The target is a SirA family protein from Halothiobacillus, or possibly one domain of it. Its site combines an arginine-bearing loop, the helix that follows it, and a smaller patch further along the chain.

Target sequence: MEVIDARGLRCPMPLLRARRFLSTIAPGEVVQIWATDLGAPADFEAYCAQTGHELIGVEREAAAPEFFKITLAKCS

Starting antibody Fv: VH: QVQLQESGPELVKPGASVKISCKASGYTFTDDGMSWVKQSNGKSLEWIGIIDPEDGESNYNQKFKGKATLTVDQASSTAYMQLNSLTSEDSAVYYCVRSENYDPGLFYWGQGTTLTVSS VL: DIVLTQSPSSIYASLGERVTLTCKASQDISDSLNWFQQKPGKSPKTLIYRTSNLEDGVPSRFSGGGSGQDYSLTISSLEFEDIGIYYCLQHFKVPWTFGGGTRLEIK

A model of the two together, with the target as the first chain:
């Protein structure tokens, strides 16, 4: 599982980085995005709904600062 | 010190296309996104989209998909917006806006390009 | 799309008065709100980014605040150079959206 570290990036940059990576992988493959942008979960929810990618989960990681781990799988 | 120099005013006929340029200086062009904003009637501001100069990835306001195409030329530190199938509704002032990638995310505006679409 | 409602649409105030502009979002935007000033014939200029951070070179009489859906811009003591239209922008979620503006005039 590849990790895209998008912490510190604001809307919509985490999404753009993820889209670039998703264009390079096969259907069913999983990617995890790390984001501090509070809007990132909503951006990825909308993106997955629009594209058919599966939003596997959004986890809040306790760190300084806290960040989201957003996991999704490329649609077939 | 940061400067966004847009191309000059355009007067075009309906149905034509136009390409507006935005030359950036005073920062590393690939570090930050470039947004474009339409201002109609000197009041209404609408976000058209953003392009990441690093890799050319763009996100468009759905309203402007098919109308606007965003590109960059890294070698010249220049962003471009092409507007197609022009109508009088496209007459507006268009701004390029350096939209910092990292929080807190400052915005730096170009001087604007006036587009007049006239038959 | 997230709607930003600015109020009042126009302010007429005296020099030295405290002026407050508001921007209400149709949903929680988690402080992802900027304020811009536009003078006639000019491009917008950033005053405040991410709710409360003052852009370099902006006079300290400007301040921003708020959270959730409710945001404000305050000018502690109005100056003649402050005439113009003030816009808010949310950058929480695409498409980014602007408020309709507040026109500030001096009596």
């Amino acid at each position: 599982m590849e990790v895209i570290d998008a912490r510190g990036l604001r809307c919509p940059m985490p999404l753009l980085r993820a889209r670039r990576f998703l264009s390079t992988i096969a259907p069913g493959e999983v990617v995890q995005i790390w984001a501090t942008d509070l809007g990132a979960p909503a951006d990825f929810e909308a993106y997955c709904a629009q594209t058919g990618h599966e939003l596997i989960g959004v986890e809040r990681e306790a760190a300084a600062p806290e960040f989201f781990k957003i996991t999704l799988a490329k649609c077939s | 010190q940061v400067q966004l120099q847009e191309s000059g005013p355009e007067l075009v006929k309906p149905g034509a296309s136009v390409k507006i340029s935005c030359k950036a200086s005073g920062y590393t062009f690939t570090d930050d996104g470039m947004s474009w904003v339409k201002q109609s009637n000197g009041k209404s501001l609408e976000w058209i989209g953003i392009i990441d100069p690093e890799d050319g990835e763009s996100n468009y306001n759905q309203k402007f998909k098919g109308k606007a195409t965003l590109t960059v030329d890294q070698a010249s530190s220049t962003a471009y917006m092409q507007l197609n199938s022009l109508t009088s509704e496209d007459s507006a002032v268009y701004y390029c806006v350096r939209s910092e990638n990292y929080d807190p995310g400052l915005f730096y505006w170009g001087q604007g390009t006036t587009l007049t679409v006239s038959s | 799309d997230i709607v930003l409602t600015q109020s009042p649409s126009s302010i007429y105030a005296s020099l030295g008065e405290r002026v407050t502009l508001t921007c209400k979002a149709s949903q929680d935007i988690s402080d992802s709100l900027n304020w811009f000033q536009q003078k006639p014939g000019k491009s917008p200029k950033t005053l405040i980014y991410r709710t409360s951070n003052l852009e370099d070179g902006v006079p300290s009489r400007f301040s921003g605040g708020g959270s959730g859906q409710d945001y404000s811009l305050t000018i502690s003591s109005l100056e003649f150079e402050d005439i113009g239209i003030y816009y808010c922008l949310q950058h929480f979620k695409v498409p980014w959206t602007f408020g309709g503006g507040t026109r500030l005039e001096i009596k």

Numbering runs sequentially along each chain. Antibody residues carry a VH or VL label, and unlabelled residues are the target's. At the start, CDR-H3 lies along the G8 to R10 loop, CDR-H2 presents acidic side chains to R17, R19 and R20 on the helix, and VL covers R10 to P12, L38 and G39.

All structures and effects here are computed predictions, with nothing measured. Each design is built from, and compared with, the best one so far, called the working design.

## Design 1: VH 102 and VL 96

Q: Is the variant with VH Y102R and VL W96F predicted to bind worse than the starting design?

A: No, better, and it becomes the working design. VH Y102 rests on G8 and L9; arginine keeps the L9 contact and hydrogen-bonds to the backbone of R7. VL W96 spans R10 to P12, whereas the smaller phenylalanine touches only C11. R10 changes partners, leaving VH F107 for a salt bridge with VH D103 and a hydrogen bond with VL H91. These polar contacts may explain the gain, though neither substitution is tested alone.

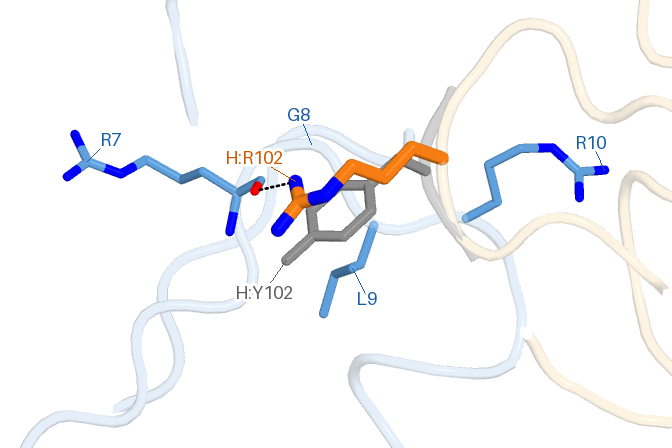
VH Y102R beside R7 to R10, with the old side chain gray, the new one orange and target residues blue. Dashes in these pictures mark polar contacts in a single prediction; the text goes by what most predictions agree on, which may be fewer bonds.

## Design 2: VH 103 and VL 91

Q: Do VH D103T and VL H91Y retain, exceed or fall short of the working design's predicted binding?

A: They fall far short. Threonine has no charge to sustain VH D103's salt bridge with R10. Tyrosine at VL 91 still lies against R10, but without histidine's hydrogen bond. This suggests that R10 needs polar partners as well as cover.

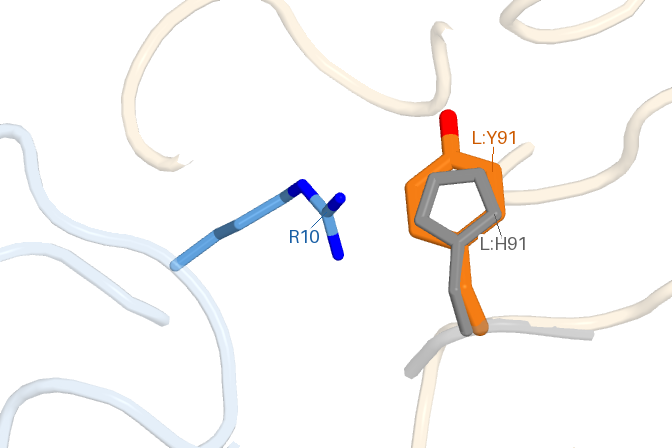
VL H91Y next to R10.

## Design 3: VH 103 and 107

Q: How does predicted affinity change with VH D103E and VH F107Y?

A: It falls. Glutamate keeps the negative charge and still touches R10, yet the salt bridge disappears, perhaps because the longer side chain misplaces the carboxylate. VH 107 only grazes R10 with either ring.

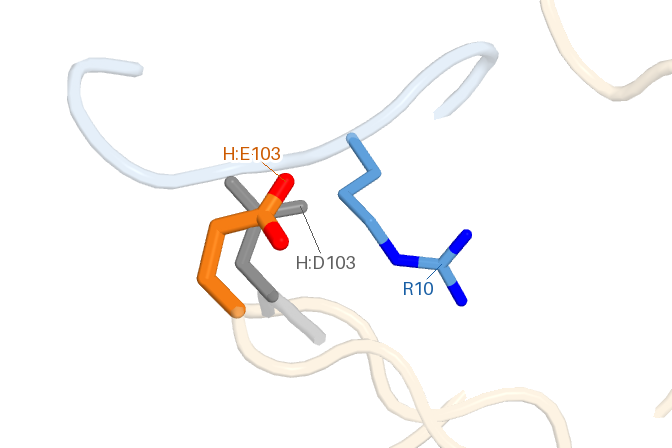
VH D103E next to R10.

## Design 4: VH 57, 101 and 102

Q: Are VH E57A, VH N101F and VH R102K together predicted to enhance affinity, reduce it or leave it alone?

A: They reduce it sharply, and the model cannot place the antibody reliably. Alanine removes the acid that pairs with R19. The other substitutions disturb CDR-H3, where VH N101 bonds backbone to backbone with R10 and VH R102 reaches R7. Any of them could be responsible.

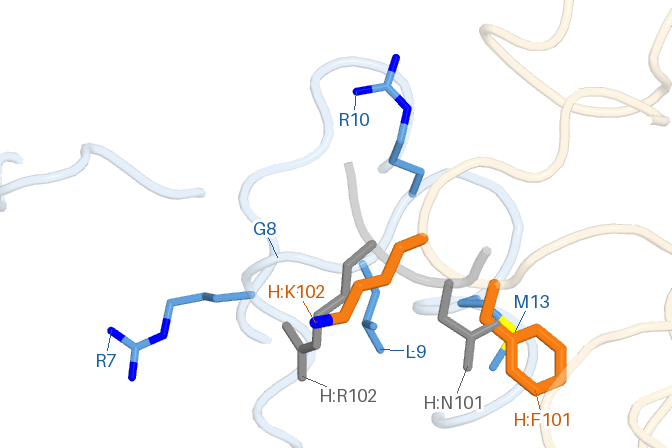
VH N101F and VH R102K with R7 to R10 and M13.

## Design 5: VH 52 and 100, VL 30

Q: Should I prioritize a binder with VH D52Y, VH E100W and VL S30M?

A: No, predicted binding drops steeply, with no trustworthy pose. In the working design, VH D52 pairs with R17, VH E100 has a backbone hydrogen bond to R10, and VL S30 brushes L38. Trading acids for bulky aromatics plausibly suits this arginine-rich surface poorly.

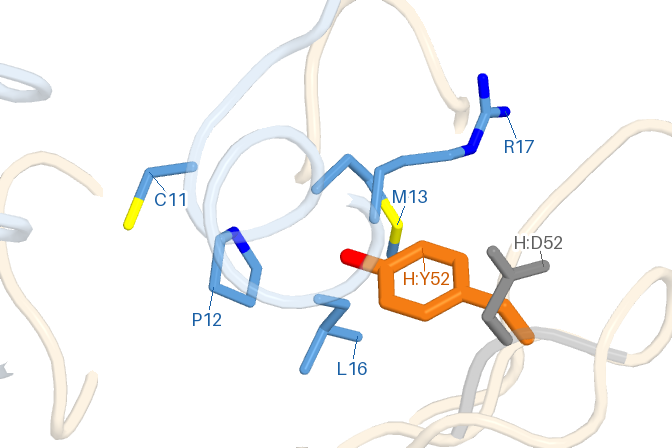
VH D52Y, overlaid on the earlier design's pose, near P12, M13, L16 and R17.

## Design 6: VH 57 and 103, VL 92

Q: Is the variant with VH E57Y, VH D103S and VL F92D expected to bind worse than the working design?

A: Yes, far worse, and its placement is uncertain. The VH substitutions remove the charges that pair with R19 and R10. The VL substitution puts a charge where phenylalanine covers nonpolar L38 and G39. Each is a plausible mismatch.

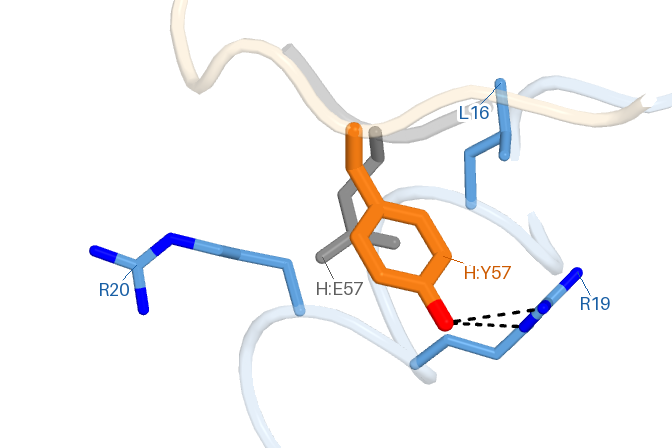
VH E57Y with L16, R19 and R20.

## Design 7: VH 33 and VL 94

Q: Do VH G33M and VL V94W match, beat or trail the working design in predicted binding?

A: They trail it. Methionine packs against M13, which glycine scarcely reaches, but VH I50 loses its own M13 contact. Tryptophan gives up valine's fit on P12 and only skims C11. The added bulk seems to displace existing contacts.

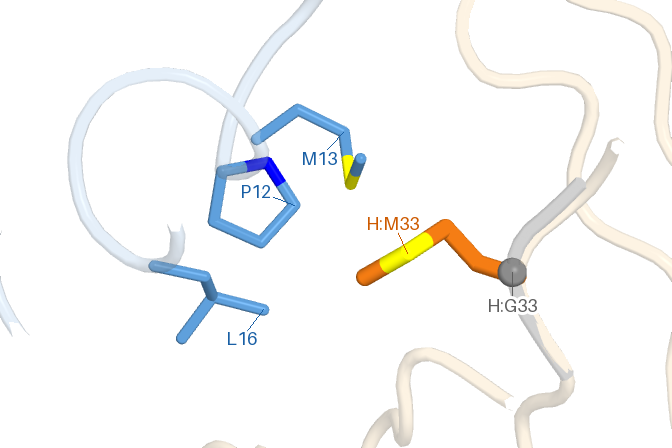
VH G33M near P12, M13 and L16.

## Design 8: VH 57 and 102

Q: What happens to predicted affinity with VH E57V and VH R102Y?

A: It falls a long way. Valine touches L16 and R19 but cannot form glutamate's salt bridge. The restored tyrosine returns to G8 and L9, giving up the bond to R7. VH D55 gains a salt bridge with R20, apparently too little to compensate.

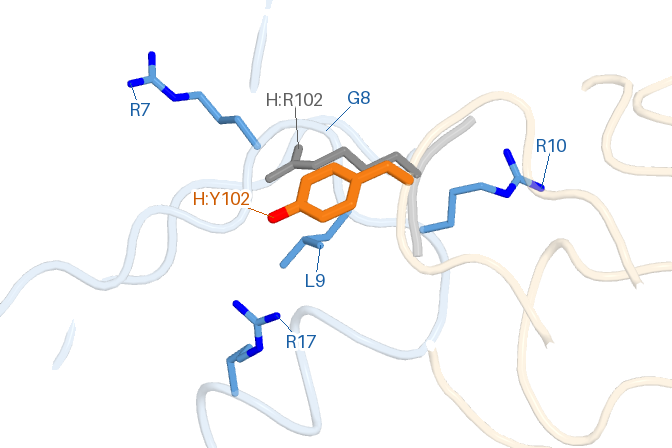
VH R102Y with R7 to R10 and R17.

## Design 9: VH 52 and 102, VL 96

Q: In the model, is the combination of VH D52N, VH R102K and VL F96H affinity-enhancing, affinity-reducing or neutral?

A: Affinity-reducing. Asparagine loses aspartate's salt bridge with R17 and its contact with M13. Lysine keeps arginine's charge but misses the R7 backbone and barely meets the loop. Histidine still sits on C11, so the VH substitutions are the likelier causes.

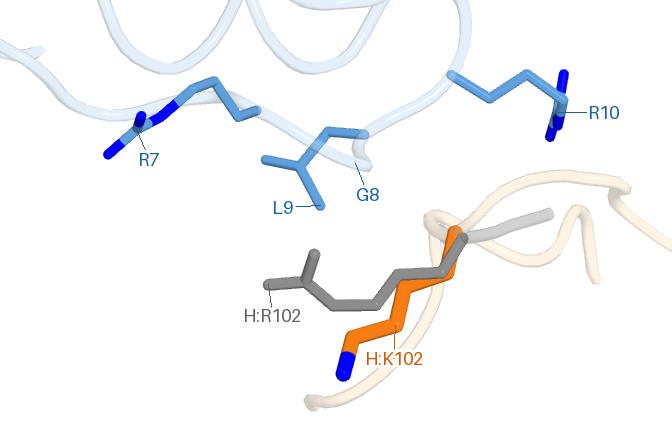
VH R102K alongside R7 to R10.

## Design 10: VH 33 and 57

Q: Do VH G33R and VH E57D deserve priority when I choose binders to make?

A: No, predicted binding is much weaker, and no dependable pose emerges. Arginine adds bulk and positive charge near M13, facing an already basic helix. Aspartate keeps glutamate's charge but may be too short for R19. Both explanations remain guesses.

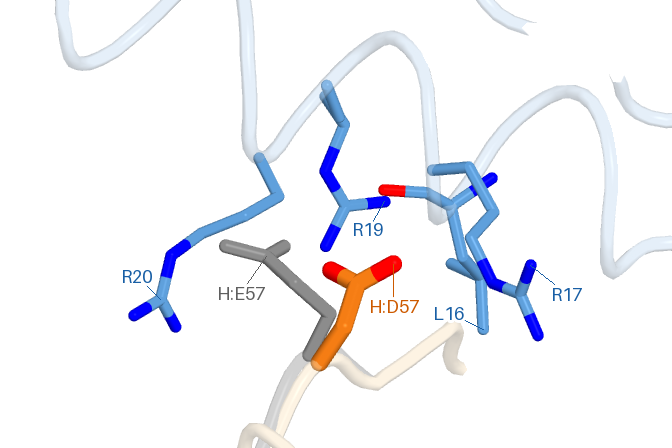
VH E57D, overlaid on the earlier design's pose, near L16, R17, R19 and R20.

## Design 11: VH 57 and 101

Q: Do VH E57W and VH N101D make predicted binding worse?

A: Yes, much worse, and the model settles on no clear arrangement. Tryptophan cannot replace the charge pairing with R19. Aspartate could in principle keep VH N101's backbone bond to R10, but it brings a charge to a position that packs against nonpolar M13.

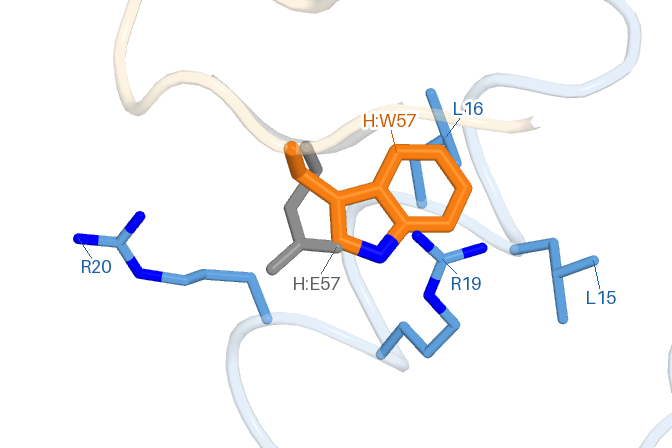
VH E57W, overlaid on the earlier design's pose, near L15, L16, R19 and R20.

## Design 12: VH 100 and 105

Q: With VH E100R and VH G105Y, does predicted binding retain, exceed or fall short of its working-design level?

A: It falls well short. The backbone bond from VH 100 to R10 survives. Tyrosine, replacing a glycine that hardly meets R10, packs against it and bonds to the G8 backbone, while VH D103 stops packing there. Crowding, or the new positive charge near R10, may outweigh the added contacts.

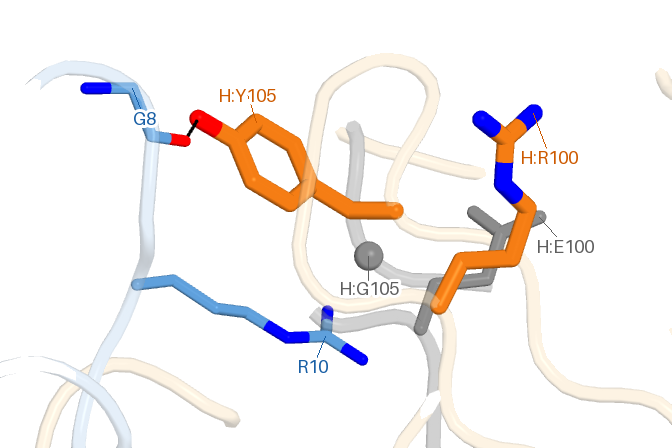
VH G105Y and VH E100R with G8 and R10.

## Design 13: VH 102 and 107, VL 91

Q: How does predicted affinity respond to VH R102L, VH F107V and VL H91Q?

A: It drops heavily, leaving the pose unresolved. Leucine's side chain cannot hydrogen-bond to R7, valine shrinks a residue bordering R10, and glutamine may not reproduce histidine's bond to R10. All affect the grip on the same loop, so their effects cannot be separated.

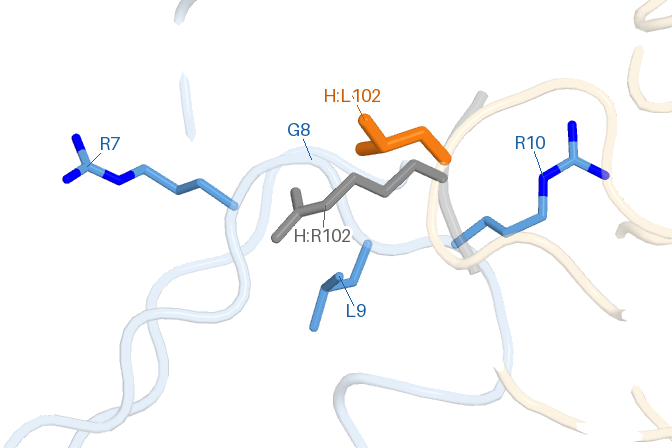
VH R102L with R7 to R10.

## Design 14: VH 58 and VL 30

Q: Would you class VH S58A with VL S30Y as enhancing, reducing or neutral for predicted affinity?

A: Enhancing, and both carry forward in the working design. VH 58 bonds to R19 through its backbone, so alanine keeps that contact. Tyrosine at VL 30 packs against L38, which serine hardly reaches. Covering this hydrophobic side chain is the more visible explanation, although the substitutions are tested only together.

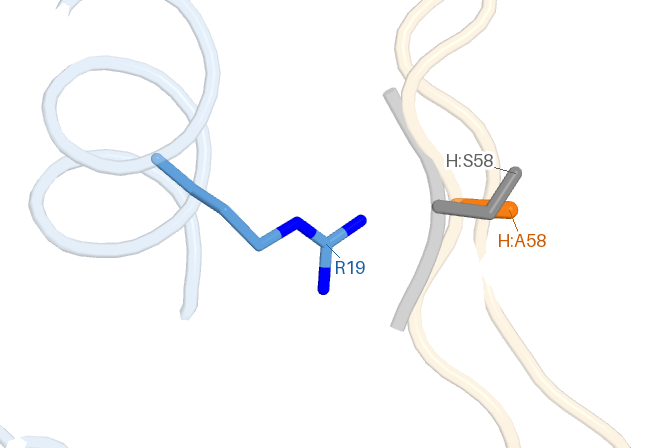
VH S58A next to R19.

## Design 15: VH 59 and 102, VL 93

Q: Should I prioritize VH N59Q combined with VH R102K and VL K93Y?

A: No, predicted binding falls sharply. Glutamine forms a hydrogen bond to R19 that the shorter asparagine lacks. However, lysine at VH 102 keeps only the L9 contact and again misses R7. Tyrosine at VL 93 loses lysine's light touch on C11 and D43, and VH E57 stops packing against R20.

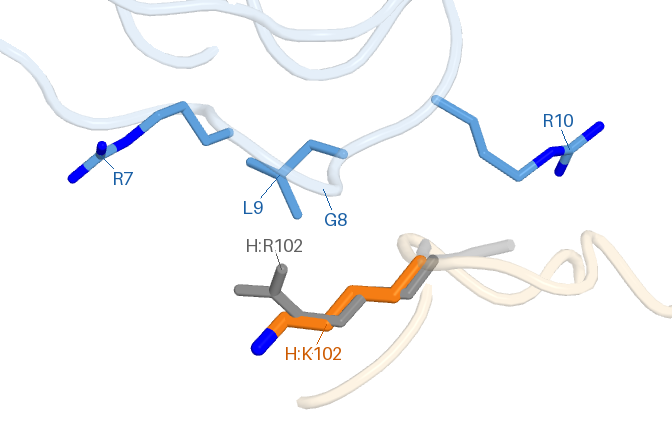
VH R102K beside R7 to R10.

## Design 16: VH 59 and 99, VL 55

Q: Is the variant with VH N59Q, VH S99V and VL E55M predicted to bind worse than the working design?

A: No, better, and it becomes the working design. Glutamine again bonds to R19, and VH E57 again leaves R20. VH 99 and VL 55 make no consistent target contact before or after, so contacts cannot explain any part they play. The comparison suggests that design 15 suffers from VH R102K, VL K93Y or both.

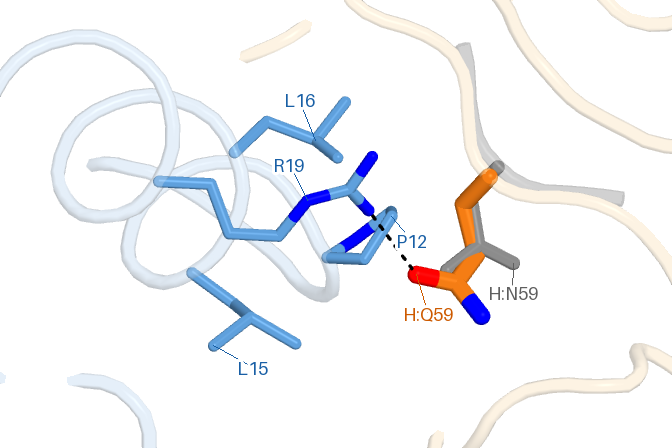
VH N59Q with P12, L15, L16 and R19.

## Design 17: VH 58 and VL 96

Q: Do VH A58L and VL F96Y retain, exceed or fall short of the working design's predicted binding?

A: They fall far short. Leucine keeps the backbone bond to R19, and tyrosine swaps phenylalanine's packing on C11 for a hydrogen bond to its backbone. VH D103 gains a backbone bond with G8, while VH D52 loses M13. These changes do not readily explain so large a drop.

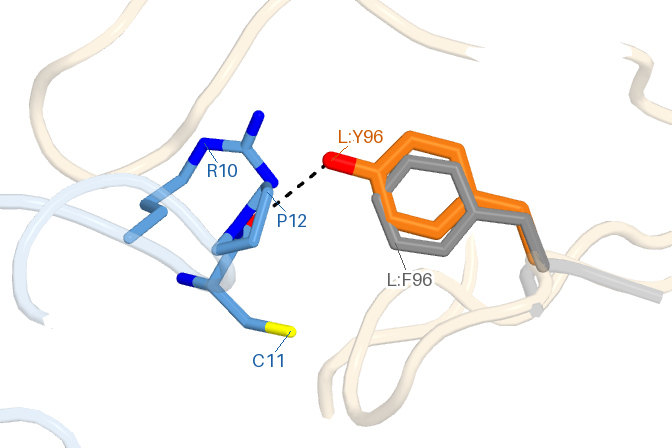
VL F96Y near R10, C11 and P12.

## What this target wants

The best overall is design 16, which has a confidently modelled interface and is predicted to bind far better than the start. It carries VH S58A, VH N59Q, VH S99V, VH Y102R, VL S30Y, VL E55M and VL W96F.

Final sequence: VH: QVQLQESGPELVKPGASVKISCKASGYTFTDDGMSWVKQSNGKSLEWIGIIDPEDGEAQYNQKFKGKATLTVDQASSTAYMQLNSLTSEDSAVYYCVRVENRDPGLFYWGQGTTLTVSS VL: DIVLTQSPSSIYASLGERVTLTCKASQDIYDSLNWFQQKPGKSPKTLIYRTSNLMDGVPSRFSGGGSGQDYSLTISSLEFEDIGIYYCLQHFKVPFTFGGGTRLEIK

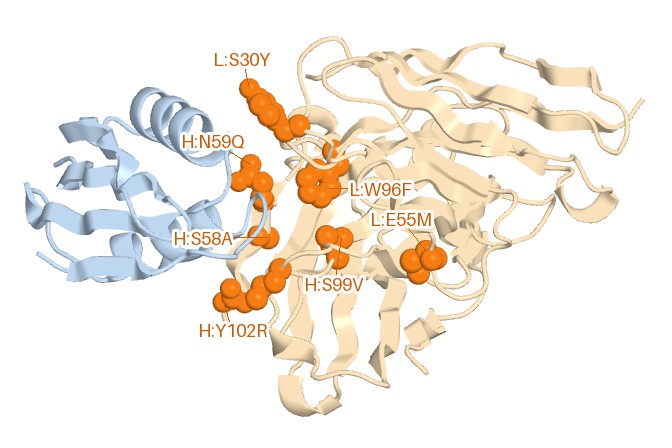
The whole final complex, with the target pale blue, the binder pale orange and side chains that differ from the start as orange spheres.

Every design combines substitutions, so preferences at single positions are inferences. The predictions favor well-placed acids facing the target's arginines: VH D103 for R10, VH D52 for R17 and VH E57 for R19. VL H91 and VH Q59 add hydrogen bonds to R10 and R19. Along the loop, they favor arginine at VH 102 to reach the R7 backbone, with VH N101 held against R10 and M13.

Nonpolar patches appear to want closely fitted side chains: VL Y30 and VL F92 over L38, VL F96 on C11, and VL V94 and VH I50 on P12.

The predictions argue against removing or resizing the salt-bridging acids, replacing VH R102 even with lysine, or adding bulk at VH 33, VH 58, VH 100, VH 105 or VL 94. They favor keeping the existing charge pairs intact, since an extra contact often comes with weaker predicted binding overall.